Minibinder mutations against a Bacteroidota tRNA nucleotidyltransferase

The target, a tRNA nucleotidyltransferase from Bacteroidota or possibly one domain of it: MSYNISSDSFQDPLLKPILESLSNYFLSIDVGFYVIGATARDLVLSYHGEKPGRATRDLDIAIAISNWEEFEAIKEGIVNINDFRKDVNQKQRFIFRDNYELDIVPFGDIMKEGDKVFWPPDEQVAISVLGFKEVGEAAEKYKIDEGVEIDVASLV

The starting minibinder, 91 residues long: GPLTLDEAYRRSLRFSADLDDEIAELGDPDYRDVRIIYLAIEEDPDGGWTVTVYMHARSERARRNLVRRHRAAFAALARRHPGIRYELVAQ

This is the structural model for those sequences.
């Protein structure tokens, strides 16, 4: 079952294009992603007719990966979409059309200590991804303008 | 009467949106590097609700700000949103 929303409710005109680009790409490589963070919250609020939070031209997504080589291949594929470039400072970050940030949080078989992801090559910086598998399994489908369909984080 | 899961969830989404506004209003230069990632909701044994807000800090400076400044804003906001117990997990 999917929930229908209109992009007319979106605060930034780039949100629909970035979601379409990502959806097409990830479908082409048979890898799932789901929207997390403030965008996930605001999509759910919009479906219920509620006002979103302050817009911040950013998108957070999560992907389940088996190894870091897969993650690097995915990142290179995203750059090849033409509208994305890697951020110069943040390993998880891309810039869409020079204006919109995309952060990708990987989880899955690369996790250590039960819930942590350590960024290569030196693995000095870690993030906790506690709950990401469960949130992904509980994600709900949202269809935008009767077109692109995306998985959005929901209740755990 | 007690809140249903749907009511608690919707209130928690509103709390989350208000929290983003509060953090932005603090004026820290790295506020965009402190991100709400997801919410978890649990029914308490006595029938109330606890909502845990999971946040990531994407730089060391943002993490220090999250620990020192944003927790106070969180606590103040939680007091203005009665009926649900809000907890912050900084990651």
């Amino acid at each position: 079952m999917s929930y229908n929303i209109s992009s007319d409710s979106f605060q930034d005109p780039l949100l629909k294009p970035i979601l379409e680009s990502l959806s097409n790409y990830f479908l082409s490589i048979d890898v799932g992603f789901y929207v997390i963070g403030a965008t996930a919250r605001d999509l759910v609020l919009s479906y219920h007719g509620e006002k979103p939070g302050r817009a911040t031209r950013d998108l957070d997504i999560a992907i389940a990966i088996s190894n870091w080589e897969e993650f690097e291949a995915i990142k290179e594929g995203i750059v090849n979409i033409n509208d994305f470039r890697k951020d110069v400072n943040q390993k998880q970050r891309f810039i869409f059309r020079d204006n919109y940030e995309l952060d990708i949080v990987p989880f899955g078989d690369i996790m250590k200590e039960g819930d942590k992801v350590f960024w290569p090559p030196d693995e000095q910086v870690a993030i906790s991804v506690l709950g990401f598998k469960e949130v992904g399994e509980a994600a709900e489908k949202y269809k935008i303008d009767e077109g692109v369909e995306i998985d959005v984080a929901s209740l755990v | 009467g007690p809140l249903t899961l749907d009511e608690a969830y919707r209130r928690s989404l509103r709390f989350s949106a208000d929290l983003d506004d509060e953090i932005a209003e603090l004026g820290d230069p790295d506020y965009r590097d402190v991100r709400i990632i997801y919410l978890a909701i649990e029914e308490d044994p006595d029938g109330g609700w606890t909502v845990t807000v999971y946040m990531h800090a994407r730089s060391e400076r943002a993490r220090r700000n999250l620990v020192r400044r944003h927790r106070a804003a969180f606590a103040a906001l939680a007091r203005r949103h009665p009926g649900i117990r809000y907890e912050l997990v900084a990651q």

The target site includes an acidic cluster (D58, D60, E101, D103), basic residues (R41, R54, R93) and hydrophobic ones (V44, L45, F132, L155). The binder meets it with its first helix, two strands and nearby loops. All structures and binding effects here are computed predictions, not measurements. Each variant mutates the binder and is compared with the baseline, the best design up to that point.

Do I36H and I41P together weaken the predicted interaction with the target?

Result: Yes, greatly. Both lie in the binder's first strand. Position 36 only grazes the target before and after, and P41 rests on target L155 as isoleucine does. Between them, however, binder I37 loses its backbone hydrogen bond to target G37, and binder R35 also loses its salt bridge to target E101. The strand may sit less well, though neither mutation can be singled out.

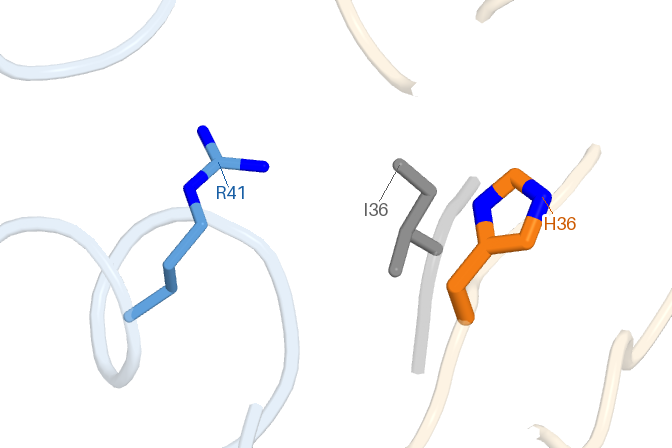
I36H near target R41, with the old side chain gray, the new one orange and target residues blue. Only one of the repeated predictions is pictured each time, with dashes for its possible hydrogen bonds; the discussion ignores those that don't recur across predictions.

Would R35M likely compromise the binder's hold?

Result: Yes, the predicted hold is weaker. R35, in the first strand, forms salt bridges with target D58, D60, E101 and D103. Methionine lies against target I36, G37 and D60 but has no charge. The acidic cluster apparently favors a positive partner, even with target R93 nearby.

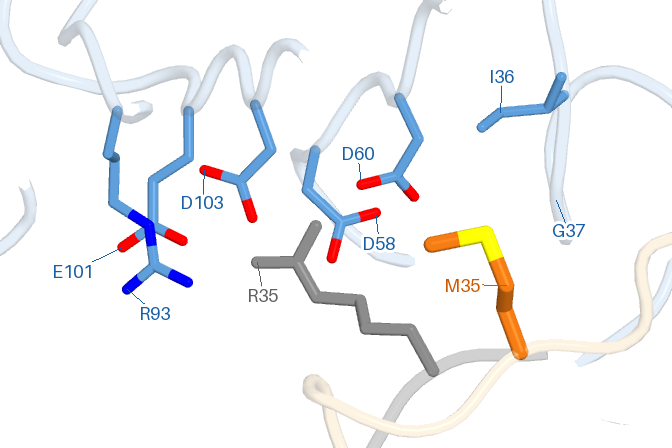
R35M among target I36, G37, D58, D60, R93, E101 and D103.

True or false: combining D21E with R58V strengthens predicted binding.

Result: False; it gets weaker. In the first helix, D21 hydrogen-bonds to the backbone of target R54, which E21 here only brushes. In a binder loop, valine gives up the salt bridges from R58 to target D60 and D103 and makes little contact instead. Lost charge pairing is a plausible cause, but the mutations are not separated.

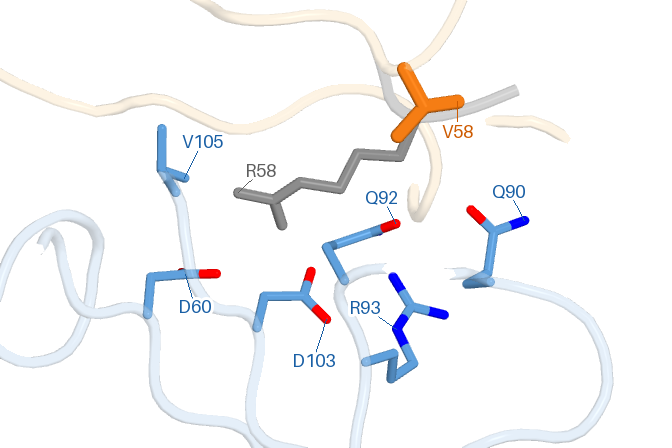
R58V near target D60, Q90, Q92, R93 and D103.

Do L13I and R35Y weaken the modelled interaction?

Result: Yes, severely. L13, in the first helix, nestles against target R41, V44 and L45, while isoleucine, branched nearer its backbone, reaches only L45. Tyrosine touches target D60 but, like methionine, cannot replace the salt bridges of R35. The backbone bond from binder I37 to target G37 also goes. Both mutations may contribute.

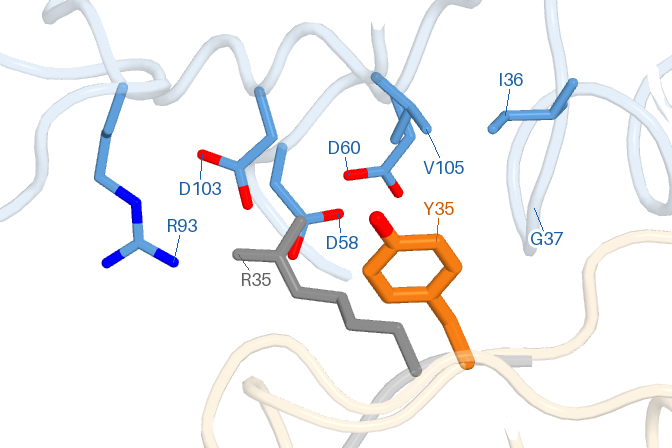
R35Y near target G37, D58, D60 and D103.

Would A17Q with D33W likely compromise the hold?

Result: Yes, the predicted loss is large. A17, in the first helix, sits against target R41, and glutamine adds hydrogen bonds to target D42 and the G53 backbone. Meanwhile, tryptophan removes the salt bridge between binder loop residue D33 and target R93. The S16 side chain of the binder loses target R41, and binder I37 loses its backbone bond. The new contacts seem unable to offset the displaced ones.

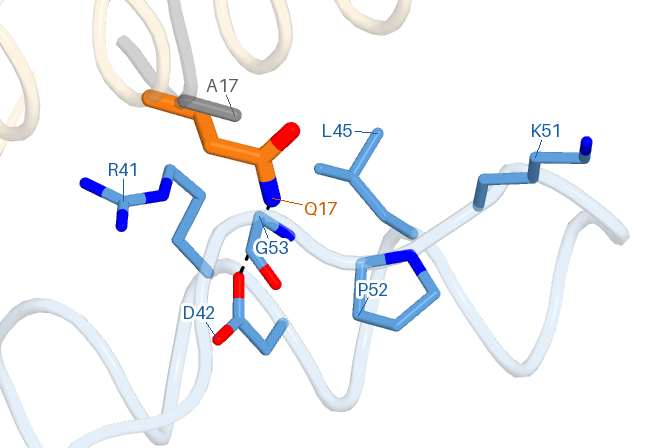
A17Q among target R41, D42, P52 and G53.

True or false: I36H with E43R strengthens predicted binding.

Result: True, it improves, and this variant becomes the baseline. H36 now settles against target G37, which isoleucine hardly reaches. Position 43, also in the first strand, has no lasting target contact with either charge. The closer fit may help, but I36H also appears in the much weaker first variant, so it cannot take the credit alone.

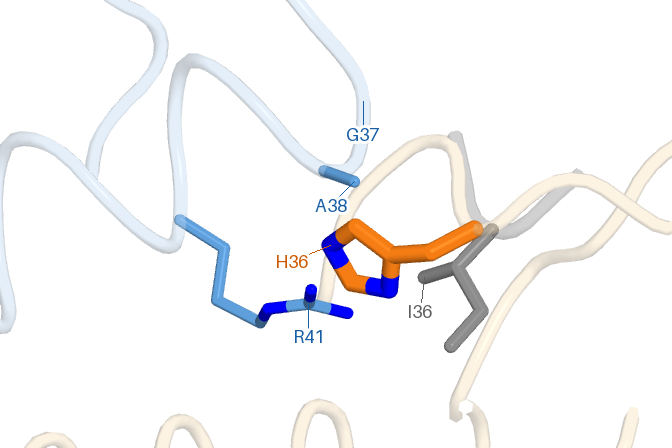
I36H beside target G37, A38 and R41.

Does R68E weaken the computed interaction?

Result: No, the predicted interaction tightens, and R68E is carried forward. Position 68, in the second helix, makes no stable target contact as either residue. A salt bridge appears elsewhere, between binder R10 and target E50, but the contacts do not explain how this charge reversal helps.

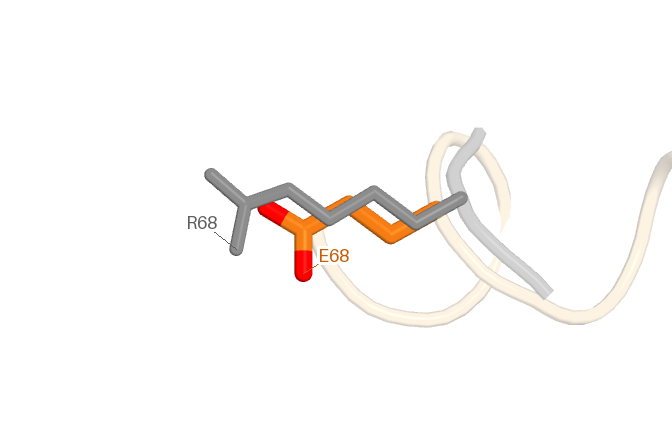
R68E, with no target residue close enough to be drawn.

Would S59A likely compromise the hold?

Result: Yes, the modelled hold weakens sharply. S59, in a binder loop, only skims target Q90, and alanine has no consistent contact. Yet binder R58 loses its backbone hydrogen bond to Q90, and binder H56 loses its bond to the backbone of target S128. The serine hydroxyl may help shape the loop and so position these neighbors.

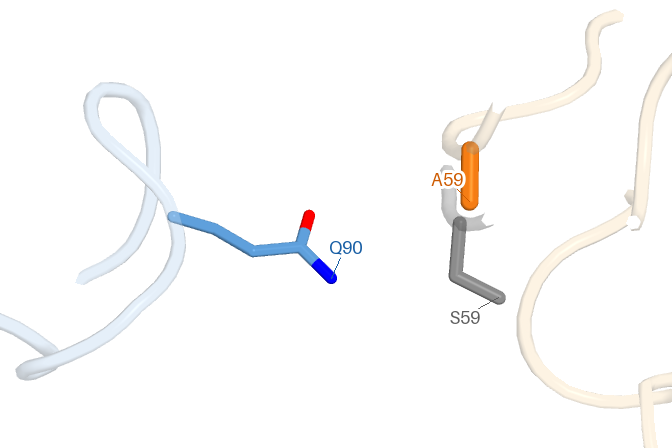
S59A near target Q90.

True or false: D21E with I41P strengthens predicted binding.

Result: True, it improves, and both mutations join the baseline. The longer glutamate trades a hydrogen bond to the backbone of target R54 for a salt bridge with that residue. P41 keeps the contact with target L155. The salt bridge is an appealing explanation, but it does not form when D21E accompanies R58V. Each mutation appears earlier in a weaker variant, so their value may depend on the surrounding sequence.

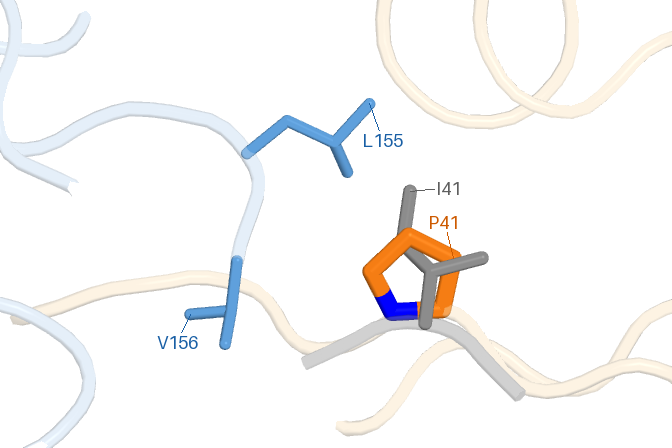
I41P beside target L155 and V156.

Does S16Q weaken the predicted interaction?

Result: Yes, markedly. S16, in the first helix, hydrogen-bonds to target R41 through both backbone and side chain, whereas glutamine merely leans on it. Binder D20 also switches its salt bridge from target R41 to R54. The larger side chain probably disrupts a close polar fit around R41.

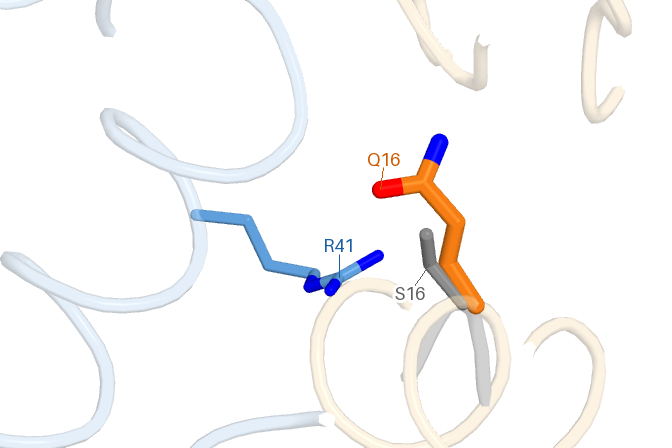
S16Q beside target R41.

Would R14D with D20Q likely compromise the hold?

Result: Yes, the prediction is far poorer, and the binder can no longer be placed reliably. In the baseline's first helix, R14 hydrogen-bonds to the backbone of target K51, and D20 pairs with target R41. Aspartate cannot donate that hydrogen bond, and glutamine lacks the charge for that pairing. Either could matter, but the new contacts are unknown.

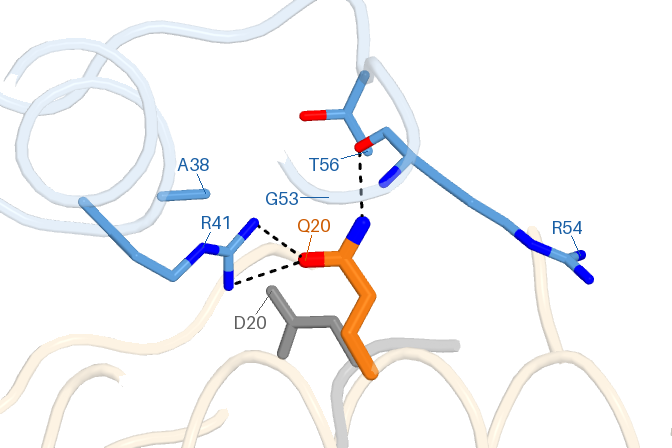
D20Q near target A38, R41, G53, R54 and T56.

True or false: Y9S with E21I strengthens predicted binding.

Result: False; it gets much weaker. Y9, in the first helix, covers target S154 and L155, while the small serine only brushes target V156. Isoleucine at 21 touches target G53 but forfeits the salt bridge to R54. The loss probably reflects reduced packing, missing charge or both.

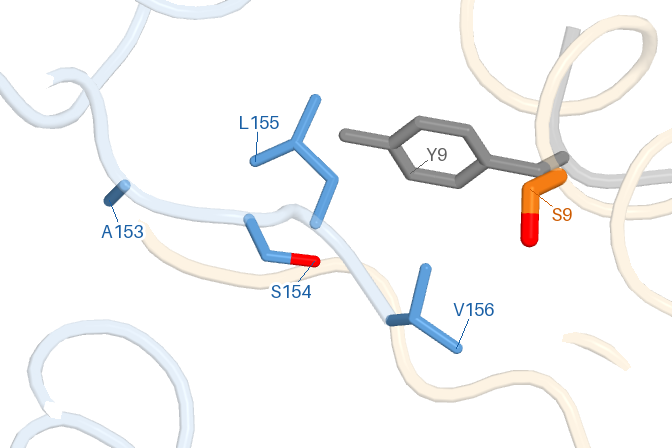
Y9S near target A153, S154, L155 and V156.

Do L5Y and A17S weaken the modelled interaction?

Result: Yes, substantially. Early in the first helix, L5 rests on target L155, but the bulkier tyrosine meets V156 instead. S17 contacts target R41 just as alanine does. The binder shifts, parting its Y9 from target S154 and its R10 from target H48. Extra bulk or polarity may unsettle the helix.

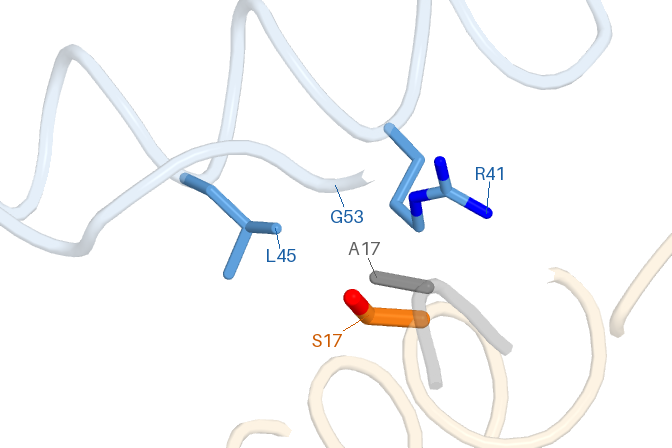
A17S near target R41, L45 and G53.

Would Y9F with R14K likely compromise the hold?

Result: Yes, the expected hold is far weaker, although both substitutions are conservative. F9 preserves the packing against target S154 and L155. K14 keeps its charge but loses the packing and hydrogen bond that arginine makes with target K51. This suggests that arginine's reach and hydrogen-bonding geometry matter, though a role for the tyrosine hydroxyl is not excluded.

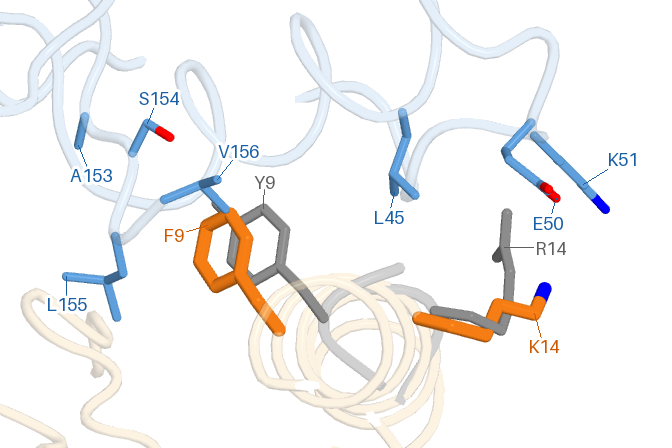
Y9F and R14K with target L45, E50, K51, S154 and L155.

True or false: L5A with Q91W strengthens predicted binding.

Result: False; it drops steeply. The short alanine loses the contact of L5 with target L155. At the binder's C-terminus, tryptophan lies against target I127, whereas glutamine meets S128. Binder R32 also loses its salt bridges to target D58 and E101. Lost packing may contribute, but neither mutation is isolated.

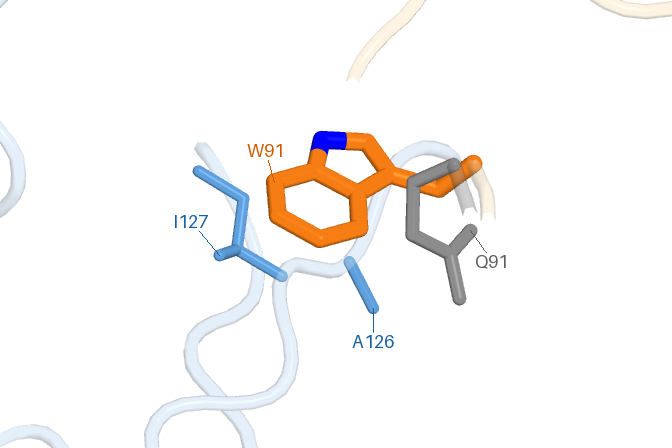
Q91W near target A126 and I127, with the old binder laid onto the new pose.

The best design overall carries D21E, I36H, I41P, E43R and R68E. Its predicted binding is far better than that of the start, and its interface is modelled with confidence.

Its sequence: GPLTLDEAYRRSLRFSADLDEEIAELGDPDYRDVRHIYLAPERDPDGGWTVTVYMHARSERARRNLVERHRAAFAALARRHPGIRYELVAQ

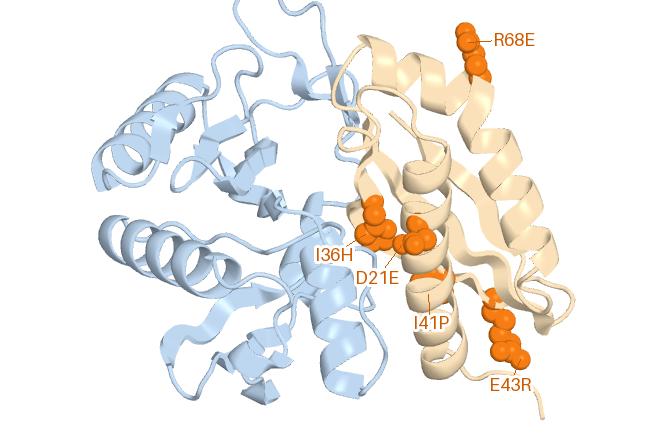
The final complex, with the target pale blue, the binder pale orange and side chains that differ from the start as orange spheres.

The predictions favor a binder that matches this target's charges. Binder R35 and R58 meet the acidic cluster, supported by R32, while binder D20, E21 and D33 pair with target R41, R54 and R93, respectively. They also favor small residues at binder positions 16 and 59, serine in both cases, and arginine at 14 to reach the backbone of target K51.

For packing, the favored design keeps L5, Y9 and P41 against target L155, L13 against target V44 and L45, and I37 and Y38 against target F132. It also preserves the backbone bond from binder I37 to target G37.

The clearest changes to avoid, each tested alone, are R35M, S16Q and S59A. Paired mutations more tentatively argue against removing charge at binder positions 14, 20, 21, 33 and 58, or reshaping the side chains at 5, 9, 13 and 17.